# Nanobody edits against a DSBA-like thioredoxin domain-containing protein

Target, a DSBA-like thioredoxin domain-containing protein: MTFIYISDPICGWCYGFTPVVQALQQQHPDITFEVLSGGMITGENRYPIERMEQYILKAHQQVEEMTGIQFGKAFLDGLLLSKTYLLDSEKPSIAITVFKQLQPANAVDFVHDIQVAFNYDGKSLNDDATYRELAIKYGLDPDVFVIAMQGEDARYATNQEFAQVQSWGITGFPAAVLATDKQYYLIARGFTTSEDLEARIQNILKEEAAAQ

Starting nanobody, numbered sequentially along its chain: EVQLVESGGGLVQPGGSLRLSCAASGFTSFFAIIAWFRQAPGKEREGVSGIRVGSGSTYYADSVKGRFTISSDNAKNTVYLQMNSLRPEDTAVYYCARGYGVLSLALFPRFLDYWGKGTLVTVSS

Computed backbone of the complex, before any changes:
Amino acid sequence: MTFIYISDPICGWCYGFTPVVQALQQQHPDITFEVLSGGMITGENRYPIERMEQYILKAHQQVEEMTGIQFGKAFLDGLLLSKTYLLDSEKPSIAITVFKQLQPANAVDFVHDIQVAFNYDGKSLNDDATYRELAIKYGLDPDVFVIAMQGEDARYATNQEFAQVQSWGITGFPAAVLATDKQYYLIARGFTTSEDLEARIQNILKEEAAAQ
Amino acid sequence: EVQLVESGGGLVQPGGSLRLSCAASGFTSFFAIIAWFRQAPGKEREGVSGIRVGSGSTYYADSVKGRFTISSDNAKNTVYLQMNSLRPEDTAVYYCARGYGVLSLALFPRFLDYWGKGTLVTVSS
């Protein structure tokens, strides 16, 4: 049985939700946790952060109130106000694709570290330096990691994940899918508490047991 | 263009073993998943096992756990399915297929983008 966390690296609600997924993972050594990148802002849909500045200044408070996560001063007073920082989900999503191949058990934690680097530390997700630092944290060679991110095969694999998420009709993040041997279920559509996720998982297990 | 060619099917007695091969050509990514499916006469195609080529991570359907082993030889662009302790209900056409993303989803046909033509396995006395 696999819990599939569908996220985007620059989504503020995903930043607030990832700790819920981390907590669920710690409680369920019997469940496999995987991540998929949704591709929220890619290609022609990229734009400068200035376009979202006023929205994020308001919305981050709602995320903090609902989830308890904190946005950092370095982001709110720094990167957010830069005007020209290009919002682009692709490069950080490629980093997740490369990382989870190497350390699949740590993939949710790595997703959160990217979100912390962006939303708390105010670091650019467009800069290789951010990914070098993250690679070092996980005992990976930072140069080898960044070179792997530049490969056309990593880009292709990442875009296949975007296509898979799109094929489910998922256009908003975060989301979560539970896959069993028999079928897959959408169990989160936006922020969802650990308690609600646990209840949905148990209901699916009961339903599958009854259908046998 | 990606091509997947299965081989190694045949007739085997119950309790016997076979090794299937899936040779990939065209494009094979370190990030790709190769999965085996089977289809018995009059039944739906079902997922058997999957492997992530680069990491070697594997996934098995419950019906074959402990009897079947999937492996890869990346130098040859070939994935193997070692089938041991074969039963009459393992009789099927076996297909390999390629996908990306989540390994456990590779057992669902909709998440595979290229398919081989299949190889017949018959388990009978």

All structures here are predicted, and the changes in binding come from a computational model's assessment of them, not from measurement.

## CDR1 and the middle of CDR3

The first candidate, F27L+G101Y, gives a large predicted loss against the starting design. In the starting binder, F27 in CDR1 rests against target Y156, while G101 in CDR3 only grazes target E34, L36, E161 and Q164. The edited binder cannot be placed reliably. A tyrosine may not fit where glycine sits, though the smaller side chain at 27 could also be responsible.

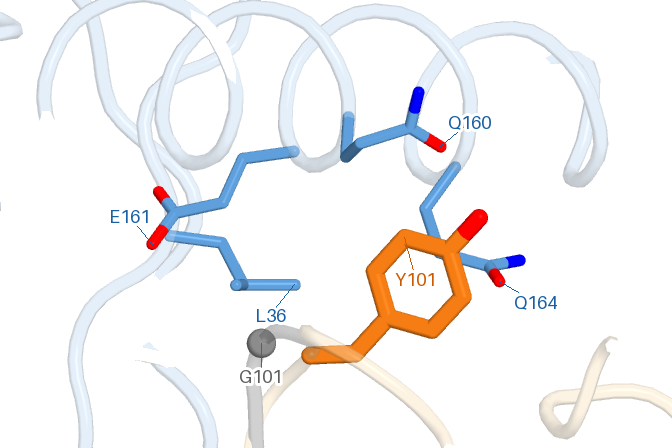
G101Y near target L36, Q160, E161 and Q164, with the old residue in gray, the new one in orange and the target in blue. In every panel, a dashed line is a polar contact in that particular model; the text goes by what most predictions agree on, which may be fewer bonds.

S29Y+V102M is expected to be a much weaker binder. In CDR1, S29 skims target D153, and Y29 finds no consistent partner. In CDR3, M102 keeps valine's contacts with target strand residues I4, E34 and L36 and also reaches V35, but binder S104 loses its hydrogen bond to target T2. The longer side chain may nudge the loop, although neither edit is tested alone.

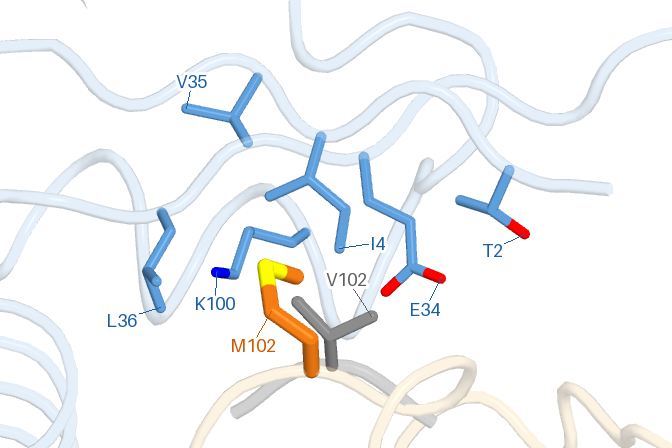
V102M with target T2, I4, E34, V35, L36 and K100.

## CDR2 and the flanks of CDR3

S55A+F108K is predicted to be beneficial and becomes the best design so far. In CDR2, A55 keeps serine's contact with target Q101, adds a backbone-to-backbone hydrogen bond to it and reaches target P104. In CDR3, F108 lies along target K182, Q183 and Y184, whereas K108 retains only Y184. Binder D113 also gains a hydrogen bond to target Y156. A closer fit of CDR2 may explain the result, but the credit belongs to the pair.

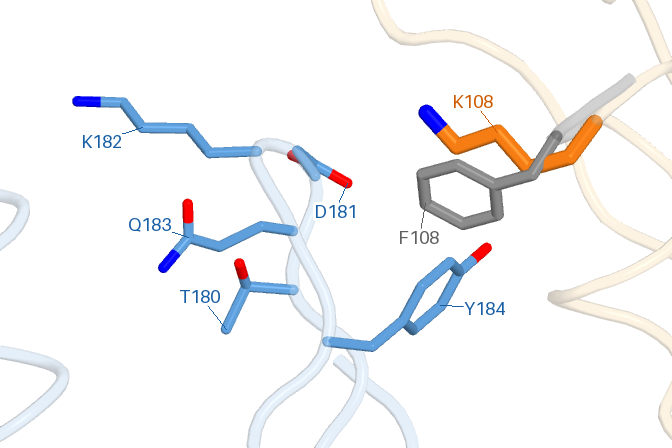
F108K beside target T180, D181, K182, Q183 and Y184.

A55I+R98F is predicted to diminish binding sharply. The model no longer settles on a bound arrangement. A branched isoleucine may crowd the close approach of binder A55 to target Q101 and P104. R98 in CDR3 has only a glancing contact with target Y156, so phenylalanine there might instead disturb the base of the loop.

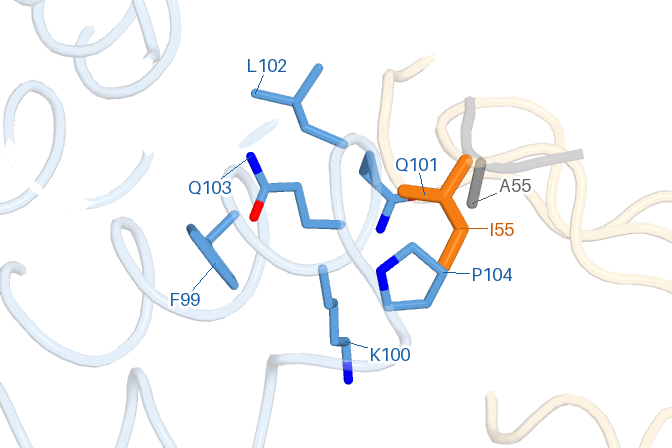
A55I laid onto the earlier design's pose, with target F99 through P104.

With R52I+D113W, the predicted loss is again large. Binder R52 in CDR2 forms a salt bridge with target E34 and leans on Q101, while D113 in CDR3 hydrogen-bonds to target Y156. Isoleucine cannot form that salt bridge, and tryptophan puts a bulky ring in place of a small acid, which may be why no dependable complex emerges.

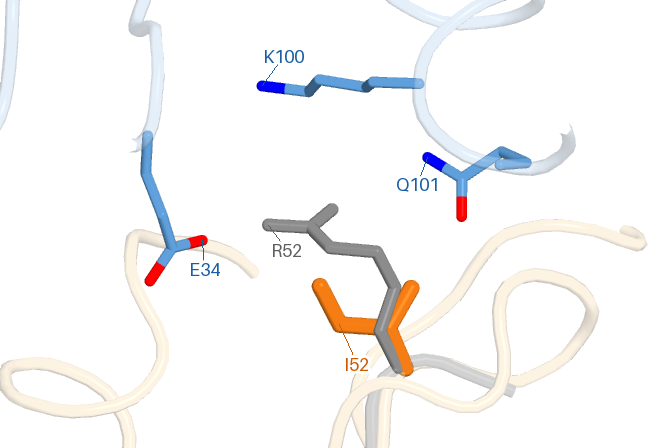
R52I laid onto the earlier design's pose, with target E34, K100 and Q101.

Y100H+V102L is far inferior by the score. Binder Y100 covers target helix residues Y156, A157 and Q160, and V102 fits against target I4, E34 and L36. With histidine and leucine in these CDR3 positions, the binding mode is uncertain. Both methionine and leucine at 102 accompany large predicted losses, suggesting a preference for compact valine, though each comes with another edit.

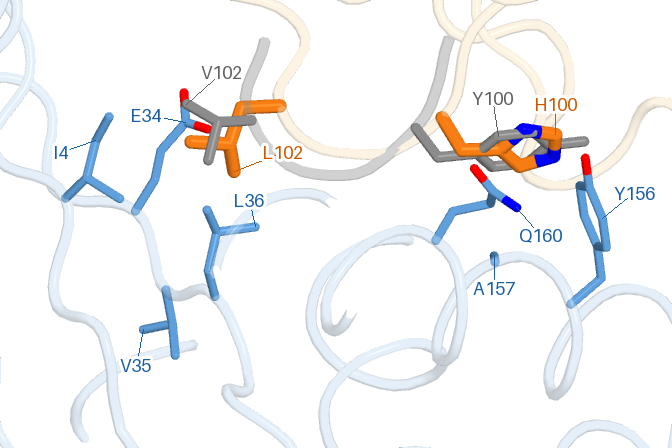
Y100H+V102L with target I4, E34, V35, L36, Y156, A157 and Q160.

Y59R+R110E brings a predicted gain and is carried forward. In CDR2, R59 stays at the fringe of target D181, as tyrosine does, but offers a complementary charge. In CDR3, R110 has no stable partner in the preceding design, whereas E110 hydrogen-bonds to target Y184. The binder also gains hydrogen bonds from the G101 backbone to target K100 and from S104 to target E34, so the benefit may come partly from a better-seated loop.

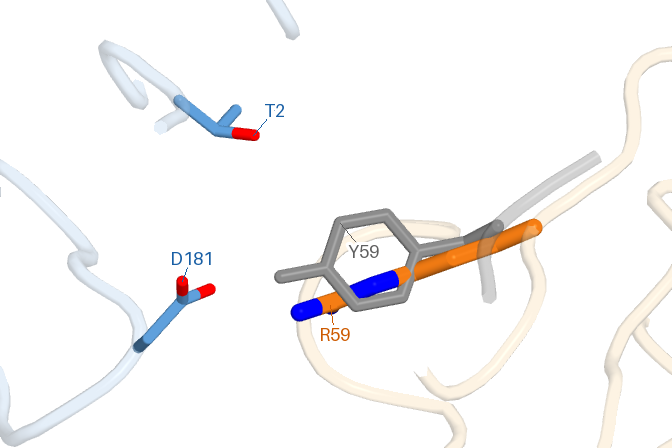
Y59R with target T2 and D181.

## The helical patch and the E34 strand

F31V+D113G is predicted to be strongly deleterious. Binder F31 in CDR1 spans target helix residues V98, Q101, D153, A154 and A157, while D113 now only brushes target Y156 and Q160. The candidate has no reliable placement. Valine probably fills too little of the largely nonpolar patch under F31, and glycine could loosen CDR3.

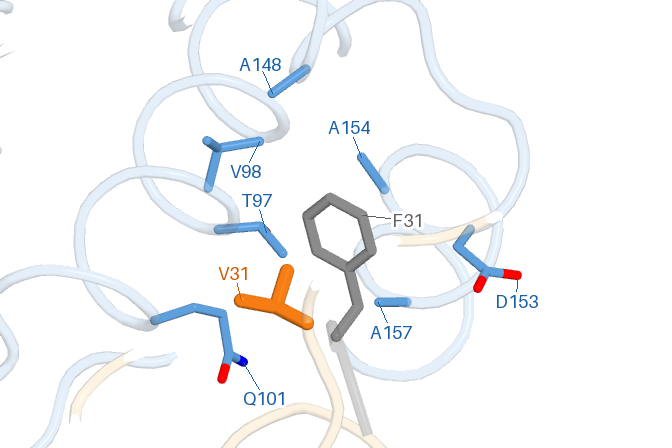
F31V with target T97, V98, Q101, A148, D153, A154 and A157.

The model predicts a large loss for F31M+L103K. Methionine replaces the ring on that same helical patch, and lysine adds a charge in CDR3 where the backbone of binder L103 hydrogen-bonds to target E34. The resulting complex is too uncertain to assign contacts. Both substitutions at 31 are consistent with a need for a broad aromatic surface, without proving it.

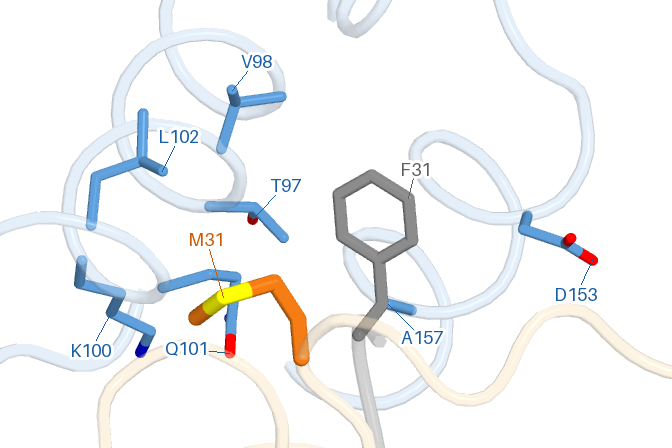
F31M laid onto the earlier design's pose, with target T97, V98, K100, Q101, L102, D153 and A157.

T28S+S104A is expected to be a stronger binder and takes over as the best design so far. In CDR1, S28 still touches target D153 but lacks the backbone hydrogen bond seen with threonine. In CDR3, A104 keeps the contact with target T2 and the backbone hydrogen bond to E34, giving up serine's side-chain bond to E34. These contacts do not explain the gain, but they suggest that the hydroxyl at 104 is dispensable.

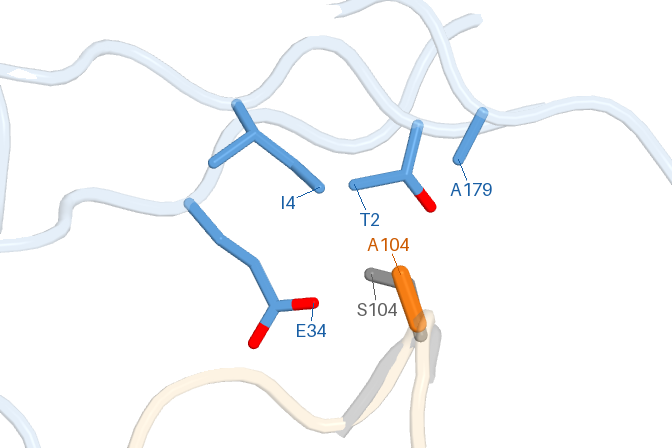
S104A with target T2, I4, E34 and A179.

## Around target Q101, Y156 and Y184

A55E+K108N is inferior by the score. Binder E55 still touches target Q101 and P104 but loses the backbone-to-backbone hydrogen bond, and N108 scarcely reaches target Y184, against which lysine rests. Hydrogen bonds from binder R52 to target Q101 and from binder G101 to target K100 also disappear. The larger glutamate may hold CDR2 slightly away from the target.

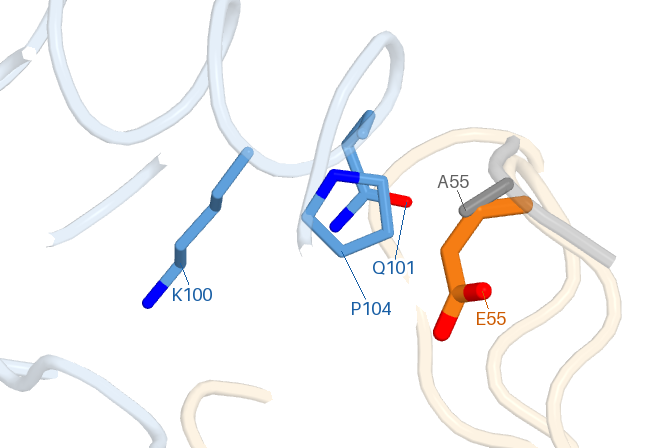
A55E with target K100, Q101 and P104.

R52L+R98L is predicted to diminish binding greatly. Binder L52 keeps contact with target Q101 but loses arginine's hydrogen bond to it and the salt bridge with E34. Binder R98 hydrogen-bonds to target Y156 in the best design so far, whereas L98 has no lasting contact, and the D113 bond to Y156 goes too. Removing the like-charge pairing of binder R52 with target K100 apparently does not compensate for these lost polar interactions.

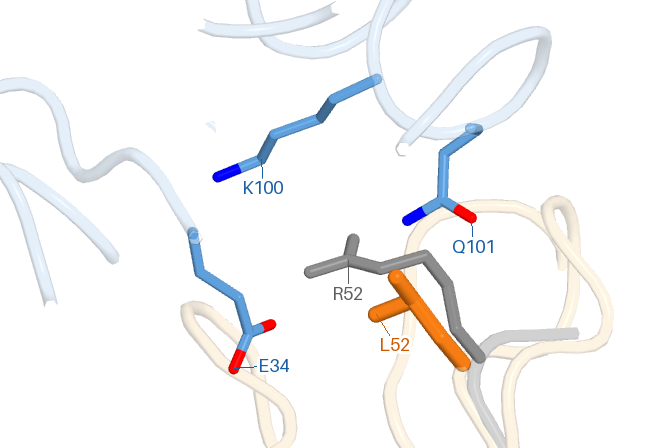
R52L with target E34, K100 and Q101.

For F27Y+F111E, the outcome is a large predicted loss. In CDR1, either ring at 27 makes only marginal contact with target D153. In CDR3, F111 nestles against target Q164, W168 and Y184, while E111 offers just a hydrogen bond to Q164. Trading an aromatic ring for a charge beside the target's aromatic side chains is the likelier cause, although it is not isolated.

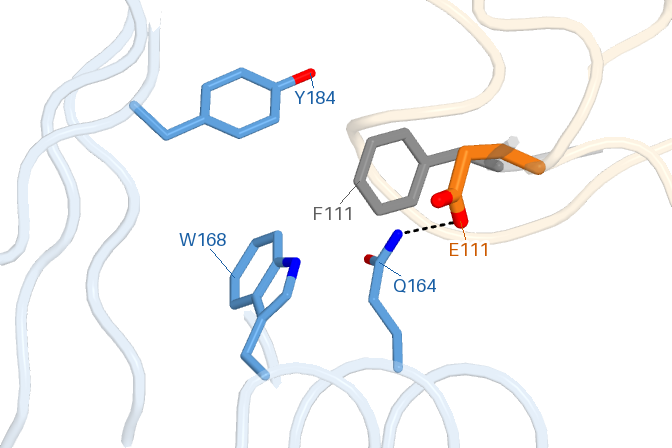
F111E with target Q164, W168 and Y184.

A55S+K108Q is predicted to be neutral and is not carried forward. Binder S55 preserves the backbone hydrogen bond to target Q101 and the contact with P104, while Q108 only grazes target Y184. Binder F30 picks up target L102, and R59 loses a salt bridge that it makes with target D181 in the best design so far. Serine thus seems tolerable at 55, and the earlier gain from S55A+F108K may owe something to removing F108.

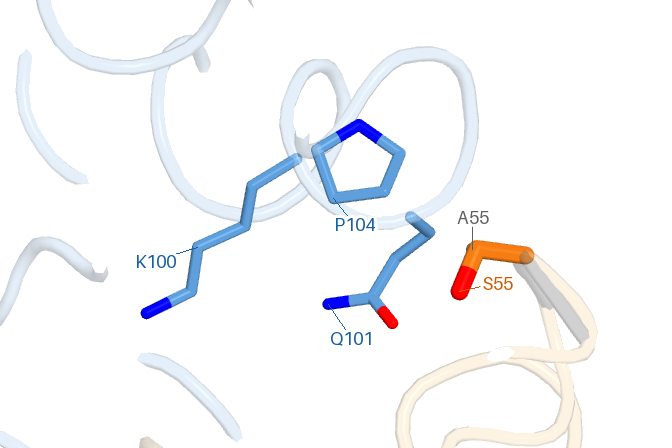
A55S with target K100, Q101 and P104.

F111W+D113T is expected to be a far weaker binder. The edits alter the binder's ring against target Q164, W168 and Y184 and its hydrogen bond to target Y156, and the model finds no convincing complex. Tryptophan may be too large for the site, or threonine may substitute poorly for aspartate.

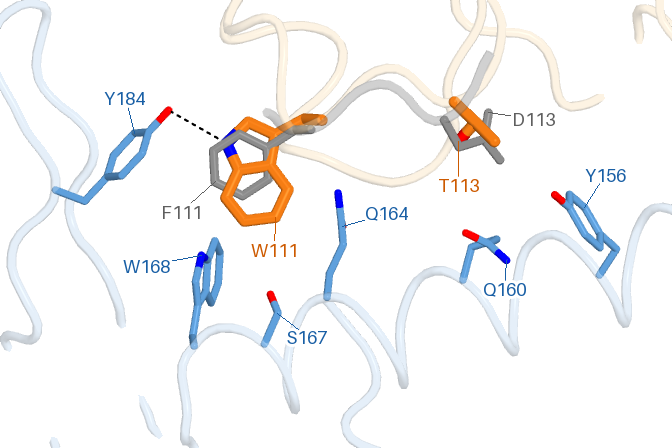
F111W+D113T with target Y156, Q160, Q164, S167, W168 and Y184.

## The assembled interface

The best design overall carries T28S+S55A+Y59R+S104A+F108K+R110E. It shows a large predicted gain over the start and has a confidently modelled interface, although the hydrogen bond from binder E110 to target Y184 does not persist in it.

Its sequence: EVQLVESGGGLVQPGGSLRLSCAASGFSSFFAIIAWFRQAPGKEREGVSGIRVGAGSTRYADSVKGRFTISSDNAKNTVYLQMNSLRPEDTAVYYCARGYGVLALALKPEFLDYWGKGTLVTVSS

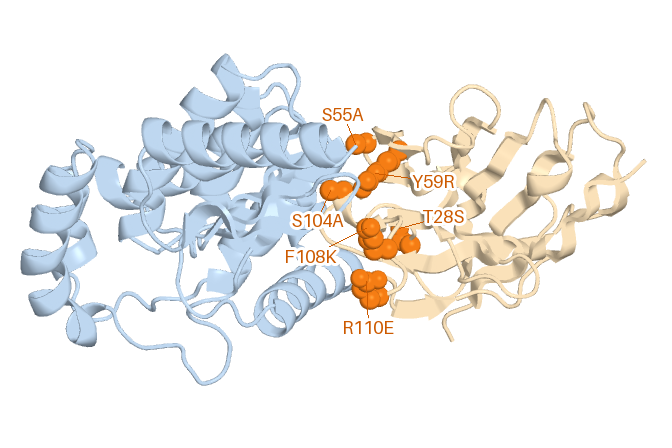
The whole final complex, with the target in pale blue, the binder in pale orange and side chains that differ from the start as orange spheres.

## What this target wants from a binder

The predictions favor keeping the binder's aromatic core: F31 on target V98, Q101, D153 and A154; Y100 on target Y156, A157 and Q160; and F111 on target Q164, W168 and Y184. Along the target's strands, they favor compact V102 against I4, E34 and L36, with binder L105 covering I4 and W168 and the backbones of binder L103 and A104 hydrogen-bonding to E34.

Among polar contacts, the predictions favor binder R52 paired with target E34, R59 near target D181, and R98 and D113 beside target Y156. Small residues suit binder position 55, next to target Q101 and P104, as well as positions 28 and 104. Binder position 108 does not appear to need an aromatic ring.

The predictions argue against larger side chains at binder positions 55, 101 and 102, nonpolar replacements for R52 or R98, replacing D113, and shrinking, enlarging or charging the core aromatics. Because every candidate combines edits, each preference for a single position remains an inference.